Q: The target is the SWIRM domain of Transcriptional adapter 2 from Candida albicans: SKSTTARAPLDISHAADFELLSAEEKQLCATLRILPKPYLAIKNQLMREAVKNNGVLKKKDARQALKIDVNKASKIYEFFVHMGWCSQG

The starting minibinder is: MTIKEKLIGILKALLRMLRDQLETVERKAEAKGLSDKEIVEEVAKVGKEVAKVAEEALENLAKEVKAAQ

A model of the two together, with the target as the first chain:
């Protein structure tokens, strides 16, 4: 069938640090077309920010802090909340 | 948020970070066949990173408390 977003998942299985990702993170990175190393840097940044902000992140602040496409930043934020790594601000 | 609520939030976030980083070490160990010594080294790195983040977060909270006086 036809996808309205028109983007196939990226094959990231040969990228450096692929093995460090959980199954859920592998799927997230493939879907968003982000390589494992840049993703892990983003993850580390957001984890540290969540700790410093009492376990809470606002979507707006995550989007402003990450130097990537705002739609991808929003999806990573939503993933973080879903995983329980931060509370919604 | 009260100071108590902020401290609890920091501790919970640190525990989530610690758990995630240790799970990452486990995946690395399985994928690369790490020796016991290499696993201990990776776990030590996690401990150092979490301690550093804890120190920074608590220092920020202490600055907030001082500024509110």
């Amino acid at each position: 069938s036809k996808s309205t977003t028109a983007r196939a998942p990226l094959d990231i299985s040969h990228a450096a640090d692929f093995e460090l990702l959980s199954a859920e993170e592998k799927q997230l990175c493939a879907t968003l077309r982000i390589l494992p190393k840049p993703y892990l840097a983003i993850k580390n940044q957001l984890m540290r920010e969540a700790v410093k902000n009492n376990g809470v992140l606002k979507k707006k602040d995550a989007r402003q802090a990450l130097k990537i496409d705002v739609n991808k930043a929003s999806k990573i934020y939503e993933f973080f909340v879903h995983m329980g790594w931060c509370s919604q601000g | 948020m009260t100071i108590k609520e902020k401290l609890i939030g920091i501790l919970k976030a640190l525990l989530r970070m610690l758990r995630d980083q240790l799970e990452t070490v486990e995946r690395k160990a399985e994928a690369k066949g790490l020796s016991d010594k290499e696993i201990v080294e990776e776990v030590a790195k996690v401990g150092k990173e979490v301690a550093k983040v804890a120190e920074e977060a608590l220092e920020n909270l202490a600055k907030e408390v001082k500024a509110a006086q």

A: All structures and binding effects here are computed by a model rather than measured.

Q: Do the binder replacements A13S and E49D hurt binding?

A: No, predicted binding is essentially unchanged, so the starting design remains the running best. On helix 1, S13 keeps alanine's contact with target V51 and adds a hydrogen bond to its backbone. On helix 2, D49 forms a salt bridge with target R48, which E49 only grazes. These added bonds bring no clear gain.

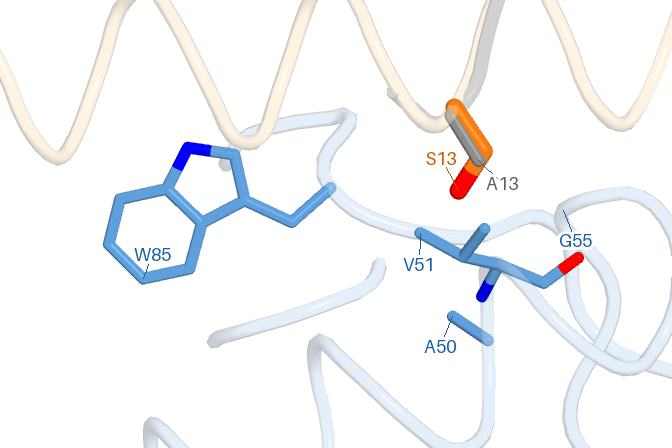
A13S is shown with the old side chain gray, the new one orange, and target A50, V51, G55 and W85 blue. These views use one predicted model apiece and draw its polar contacts as dashes; some don't hold up in repeat predictions, and the text doesn't count them.

Q: Do D20E and A31S weaken or strengthen binding to the target?

A: They strengthen predicted binding, and this becomes the running best. Both sit on helix 1. Like D20, E20 forms a salt bridge with target K43 and touches M47, but it also rests against target K43 and W85 and hydrogen-bonds to W85. S31 lies against target E19 as alanine does. Glutamate's extra reach is the likelier cause, though this step does not separate the replacements.

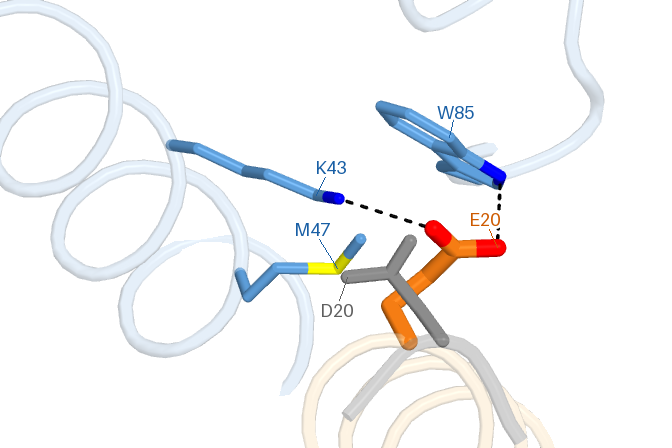
D20E is shown with target K43, M47 and W85.

Q: How, do K6I and A13F change binding?

A: They leave predicted binding as is, and neither is kept. I6, early in helix 1, retains lysine's contact with target N54. The ring of F13 extends beyond target V51 to G55, W85 and C86, but binder R16 stops resting on W85 and binder M1 leaves N54. The gains and losses may cancel.

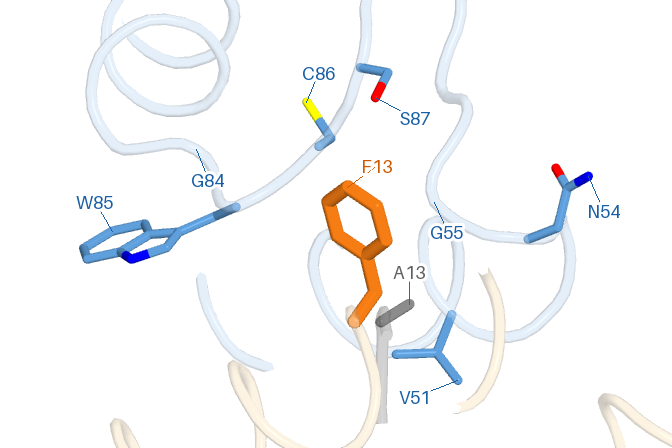
A13F is shown with target residues including V51, G55, W85 and C86.

Q: How should the variant with I3V and E20N rank against the running best?

A: Level with it in the predictions, so it is set aside. Binder position 3 has no lasting target contact either way. N20 trades the salt bridge with target K43 for a hydrogen bond and still lies against K43, M47 and W85, suggesting that a negative charge is dispensable here.

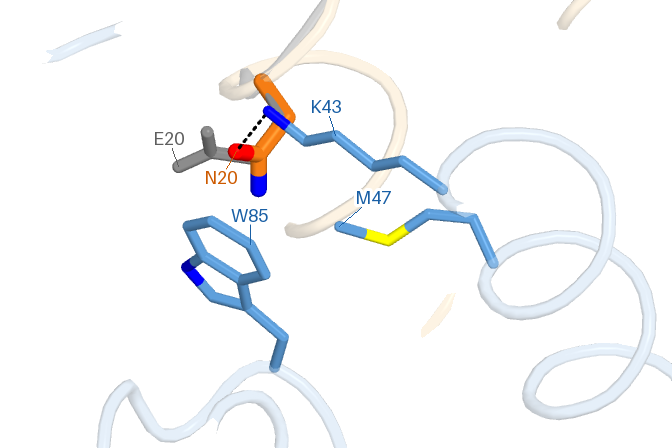
E20N is shown with target K43, M47 and W85.

Q: Is the effect of G9L and K28G on affinity enhancing, neutral or detrimental?

A: Neutral, as modelled, and the running best stands. On helix 1, L9 settles against target N54, which glycine only skims, while removing the K28 side chain gives up most of its contact with target L20. One change may offset the other.

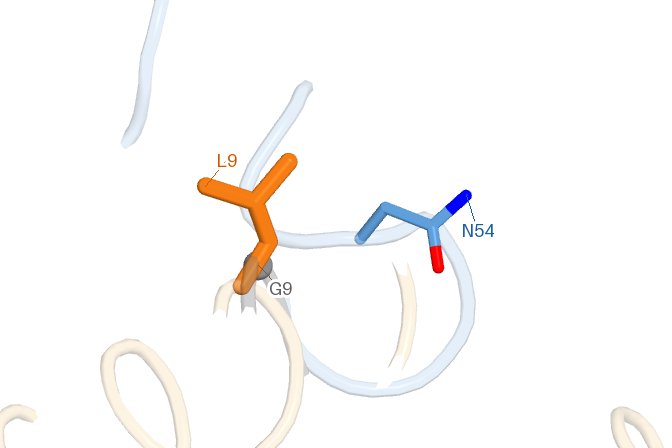
G9L is shown with target N54.

Q: Is it true that K12T and R16N would leave binding unaffected?

A: No, binding is predicted to rise, and both join the running best. Position 12 on helix 1 makes no stable target contact before or after. R16 lies against target W85 and hydrogen-bonds to the G84 backbone; the shorter N16 does both and also bonds to the W85 backbone. Binder A13 gains contact with target A50. A compact amide plausibly fits this target loop better, although K12T may contribute.

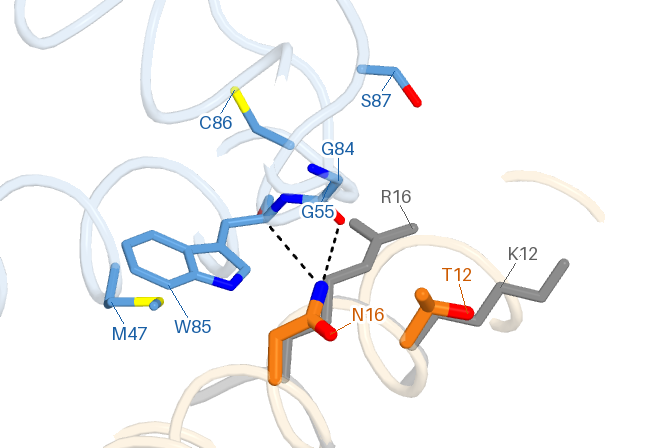
R16N and K12T are shown with target residues including M47, G84 and W85.

Q: Do K32R and K37E hurt binding?

A: No, computed binding hardly moves, and neither is retained. Late in helix 1, K32 forms a salt bridge with target E19, whereas arginine's broader charged group pairs with both D17 and E19, to no evident benefit. Position 37 on helix 2 engages the target with neither charge.

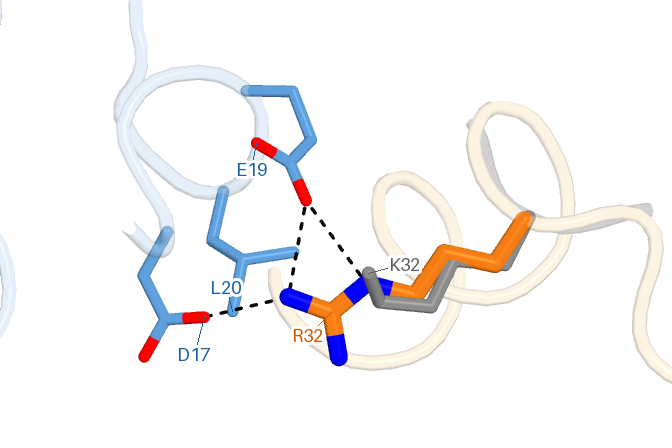
K32R is shown with target D17, E19 and L20.

Q: Do E20Q and S31A weaken or strengthen binding?

A: Neither; predicted binding is steady, so E20 and S31 stay. Q20 hydrogen-bonds to target K43 in place of the salt bridge and preserves the fit against K43, M47 and W85. A31 touches target E19 as serine does. Again, that fit seems to matter more than a negative charge at binder position 20.

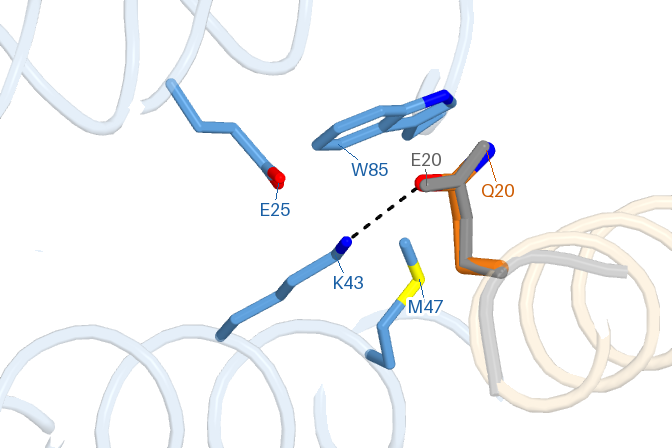
E20Q is shown with target E25, K43, M47 and W85.

Q: Briefly, what do K32R and A44V do to binding?

A: They leave modelled binding where it is and are not carried forward. This time R32 moves the salt bridge from target E19 to D17, exchanging one acidic partner for another. Neither alanine nor valine at position 44 on helix 2 holds a target contact.

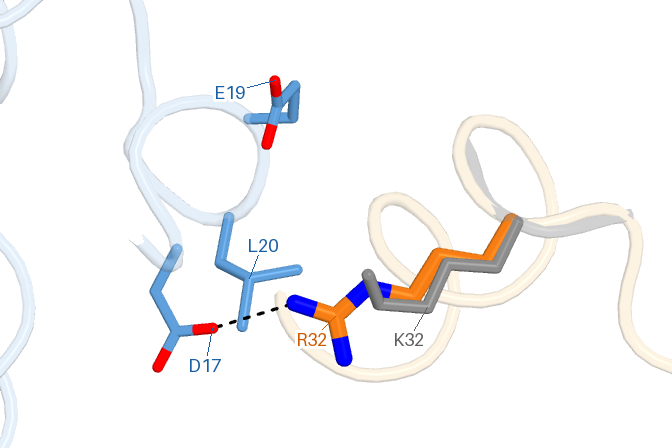
K32R is shown beside target D17, E19 and L20.

Q: Where does the variant with R19K and K52E rank against the running best?

A: Level in predicted binding, so nothing changes. Binder R19 on helix 1 only brushes target W85, and K19 lets that go. Binder position 52 on helix 2 has no regular partner on the target, which may be why reversing its charge is tolerated.

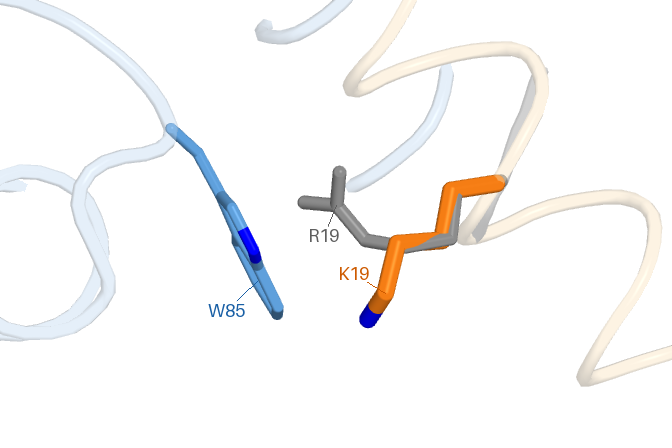
R19K is shown with target W85.

Q: Would you classify R19M with S31K as enhancing, neutral or detrimental?

A: Neutral for predicted affinity, and neither is adopted. Binder M19 also gives up the faint contact with target W85. K31 rests against target E19 as serine does, forming no salt bridge despite their opposite charges.

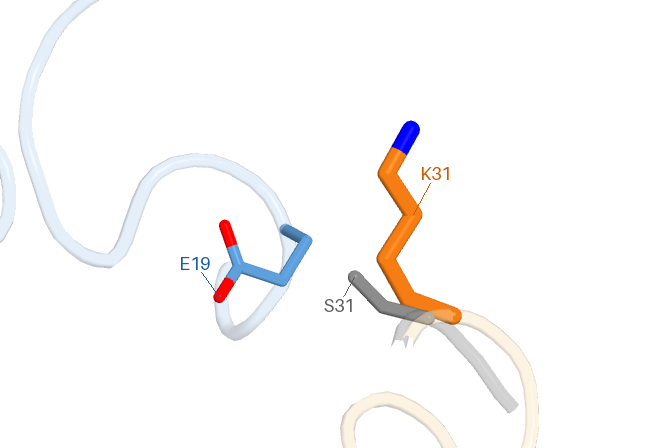
S31K is shown with target E19.

Q: Is it true that N16R and E20D would leave binding unaffected?

A: No, predicted binding drops, so the running best stands. Both restore starting residues. R16 loses asparagine's hydrogen bond to the target W85 backbone. D20 keeps the salt bridge with target K43 but no longer nestles against K43 or W85. Binder I10 and A13 also lose target N54 and A50, respectively. The salt bridge apparently cannot make up for a looser fit around W85.

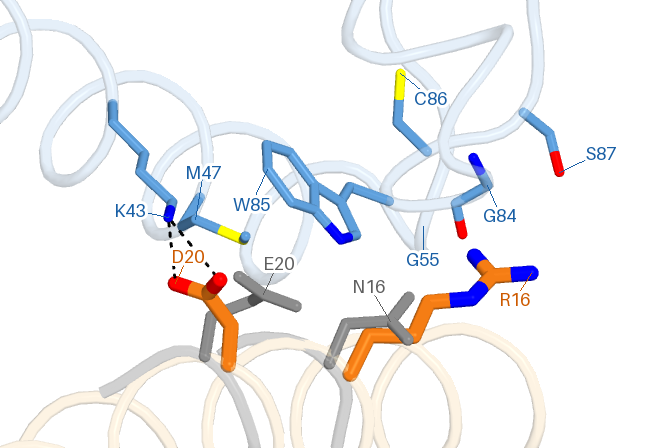
E20D and N16R are shown with target residues including K43, M47, G84 and W85.

Q: Do G9H, A13M and S31Y hurt binding?

A: Yes, predicted binding falls sharply, and all are discarded. H9, like glycine, only grazes target N54, and Y31 keeps the contact with target E19. M13 retains target V51, loses A50 and reaches G55, W85 and C86, while binder N16 and M17 stop resting on target W85 and M47, respectively. Methionine may crowd its neighbours, but bulky F13 is tolerated in an earlier design with R16, so size alone is no explanation and the blame cannot be assigned.

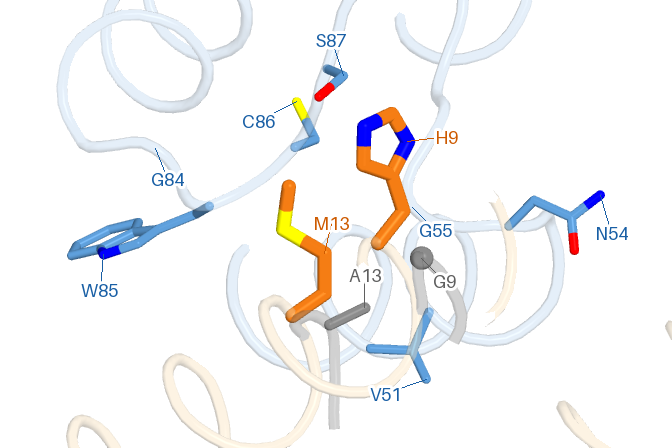
A13M and G9H are shown with target residues including V51, N54, G55, W85 and C86.

Q: Do N16R, M17I and E20N weaken or strengthen binding?

A: They weaken it in the model and are dropped. R16 hydrogen-bonds to target S87 and the G55 and G84 backbones, but loses the W85 backbone bond. On helix 1, I17 keeps methionine's contact with target M47 but not R48. N20 again swaps the salt bridge to target K43 for a hydrogen bond. Its earlier tolerance points toward binder positions 16 or 17.

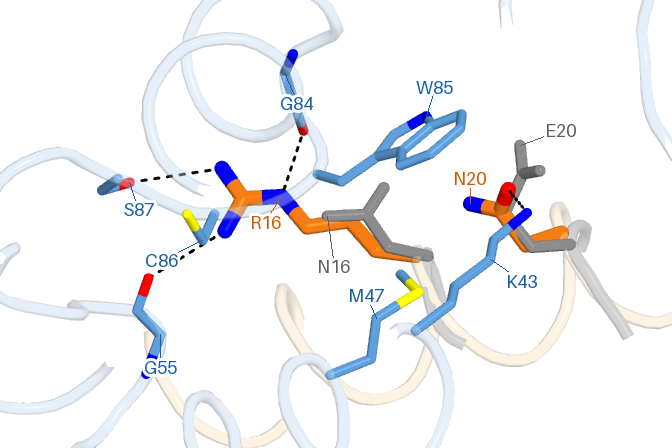
N16R and E20N are shown with target residues including K43, G55, G84, W85 and S87.

Q: How do I3T, K32R and A62L change binding?

A: They boost predicted binding slightly, and all enter the running best. R32 shifts the salt bridge from target E19 to D17, while binder positions 3 and 62 make no lasting target contact before or after. Since the earlier steps containing K32R come out level, the contacts do not explain this small gain.

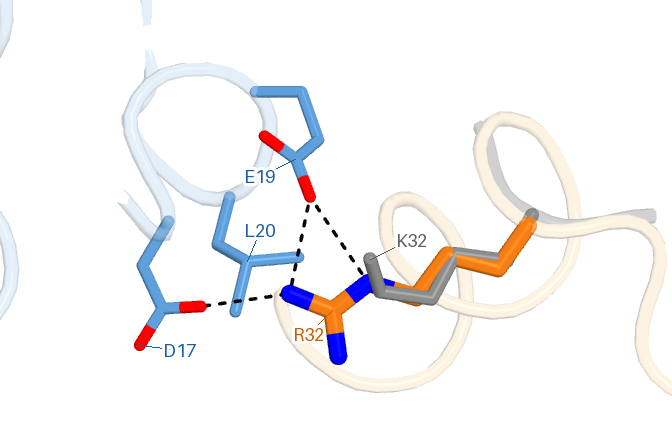
K32R is shown near target D17, E19 and L20.

Q: How should the variant with K6S, E20K and E49H rank against the running best?

A: Far below it in predicted binding, so it is rejected. The binder sits differently on the target. S6 hydrogen-bonds to target R48 instead of touching N54, and H49 loses the salt bridge to target R48 and only skims G84. K20 abandons target K43, M47 and W85 for a faint contact with N54. Repulsion between binder K20 and target K43 is a plausible trigger, though the other replacements may share responsibility.

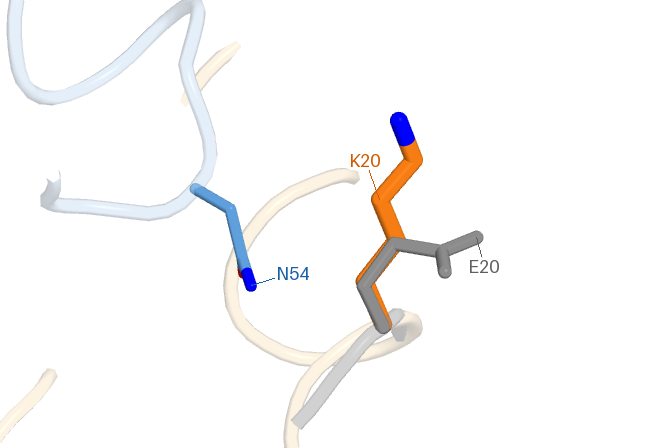
E20K is shown with target N54, with the old binder laid onto the new pose.

Q: Are K6L and L14Y together enhancing, neutral or detrimental?

A: Neutral for computed affinity, so the running best stays. L6 preserves lysine's contact with target N54, while Y14 on helix 1 has only a glancing contact with target V51, where leucine sits snugly. Binder E20 regains a hydrogen bond to target W85 and binder E49 loses its salt bridge to target R48, so the changes may balance.

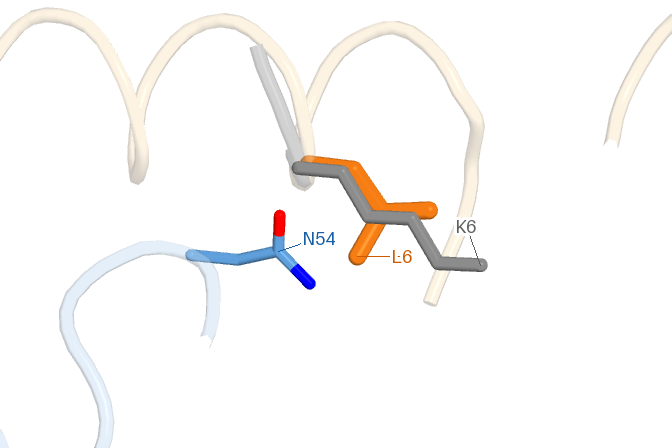
K6L is shown with target N54.

Q: Which design is best overall?

A: The one carrying I3T, K12T, R16N, D20E, A31S, K32R and A62L. It is predicted to bind far better than the start, and its interface is modelled with confidence. Its sequence is: MTTKEKLIGILTALLNMLREQLETVERKAESRGLSDKEIVEEVAKVGKEVAKVAEEALENLLKEVKAAQ

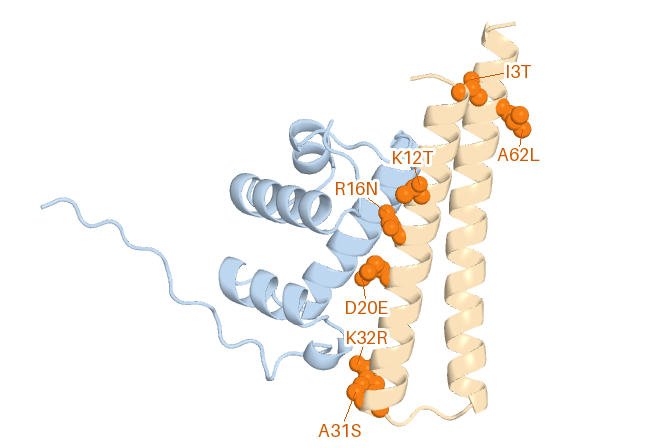
The whole final complex is shown with the target pale blue, the binder pale orange, and side chains that differ from the start as orange spheres.

Q: What does this target want from a binder?

A: The predictions favor a helix fitted closely around target K43, M47 and W85. At binder position 20 they favor glutamate, with glutamine or asparagine tolerated, each bonding to K43 while lying against W85. At binder position 16 they favor a compact asparagine that hydrogen-bonds to the target G84 and W85 backbones. Both preferences are inferred from combined replacements.

Around this center, the favored design places nonpolar I10, A13, L14, M17 and V53 against the target stretch from M47 to N54, with binder E49 pairing with target R48. Binder T24, R27 and K28 cover target L20, and a basic residue at binder position 32 meets target D17 or E19. Binder positions 6, 19 and 31 accept several side chains.

The predictions disfavor the combinations that put lysine at binder position 20, restore R16 alongside D20 or alongside I17 and N20, or enlarge positions 9, 13 and 31 together. They give little reward for extra contacts at the edges, so preserving the fit around target W85 comes first.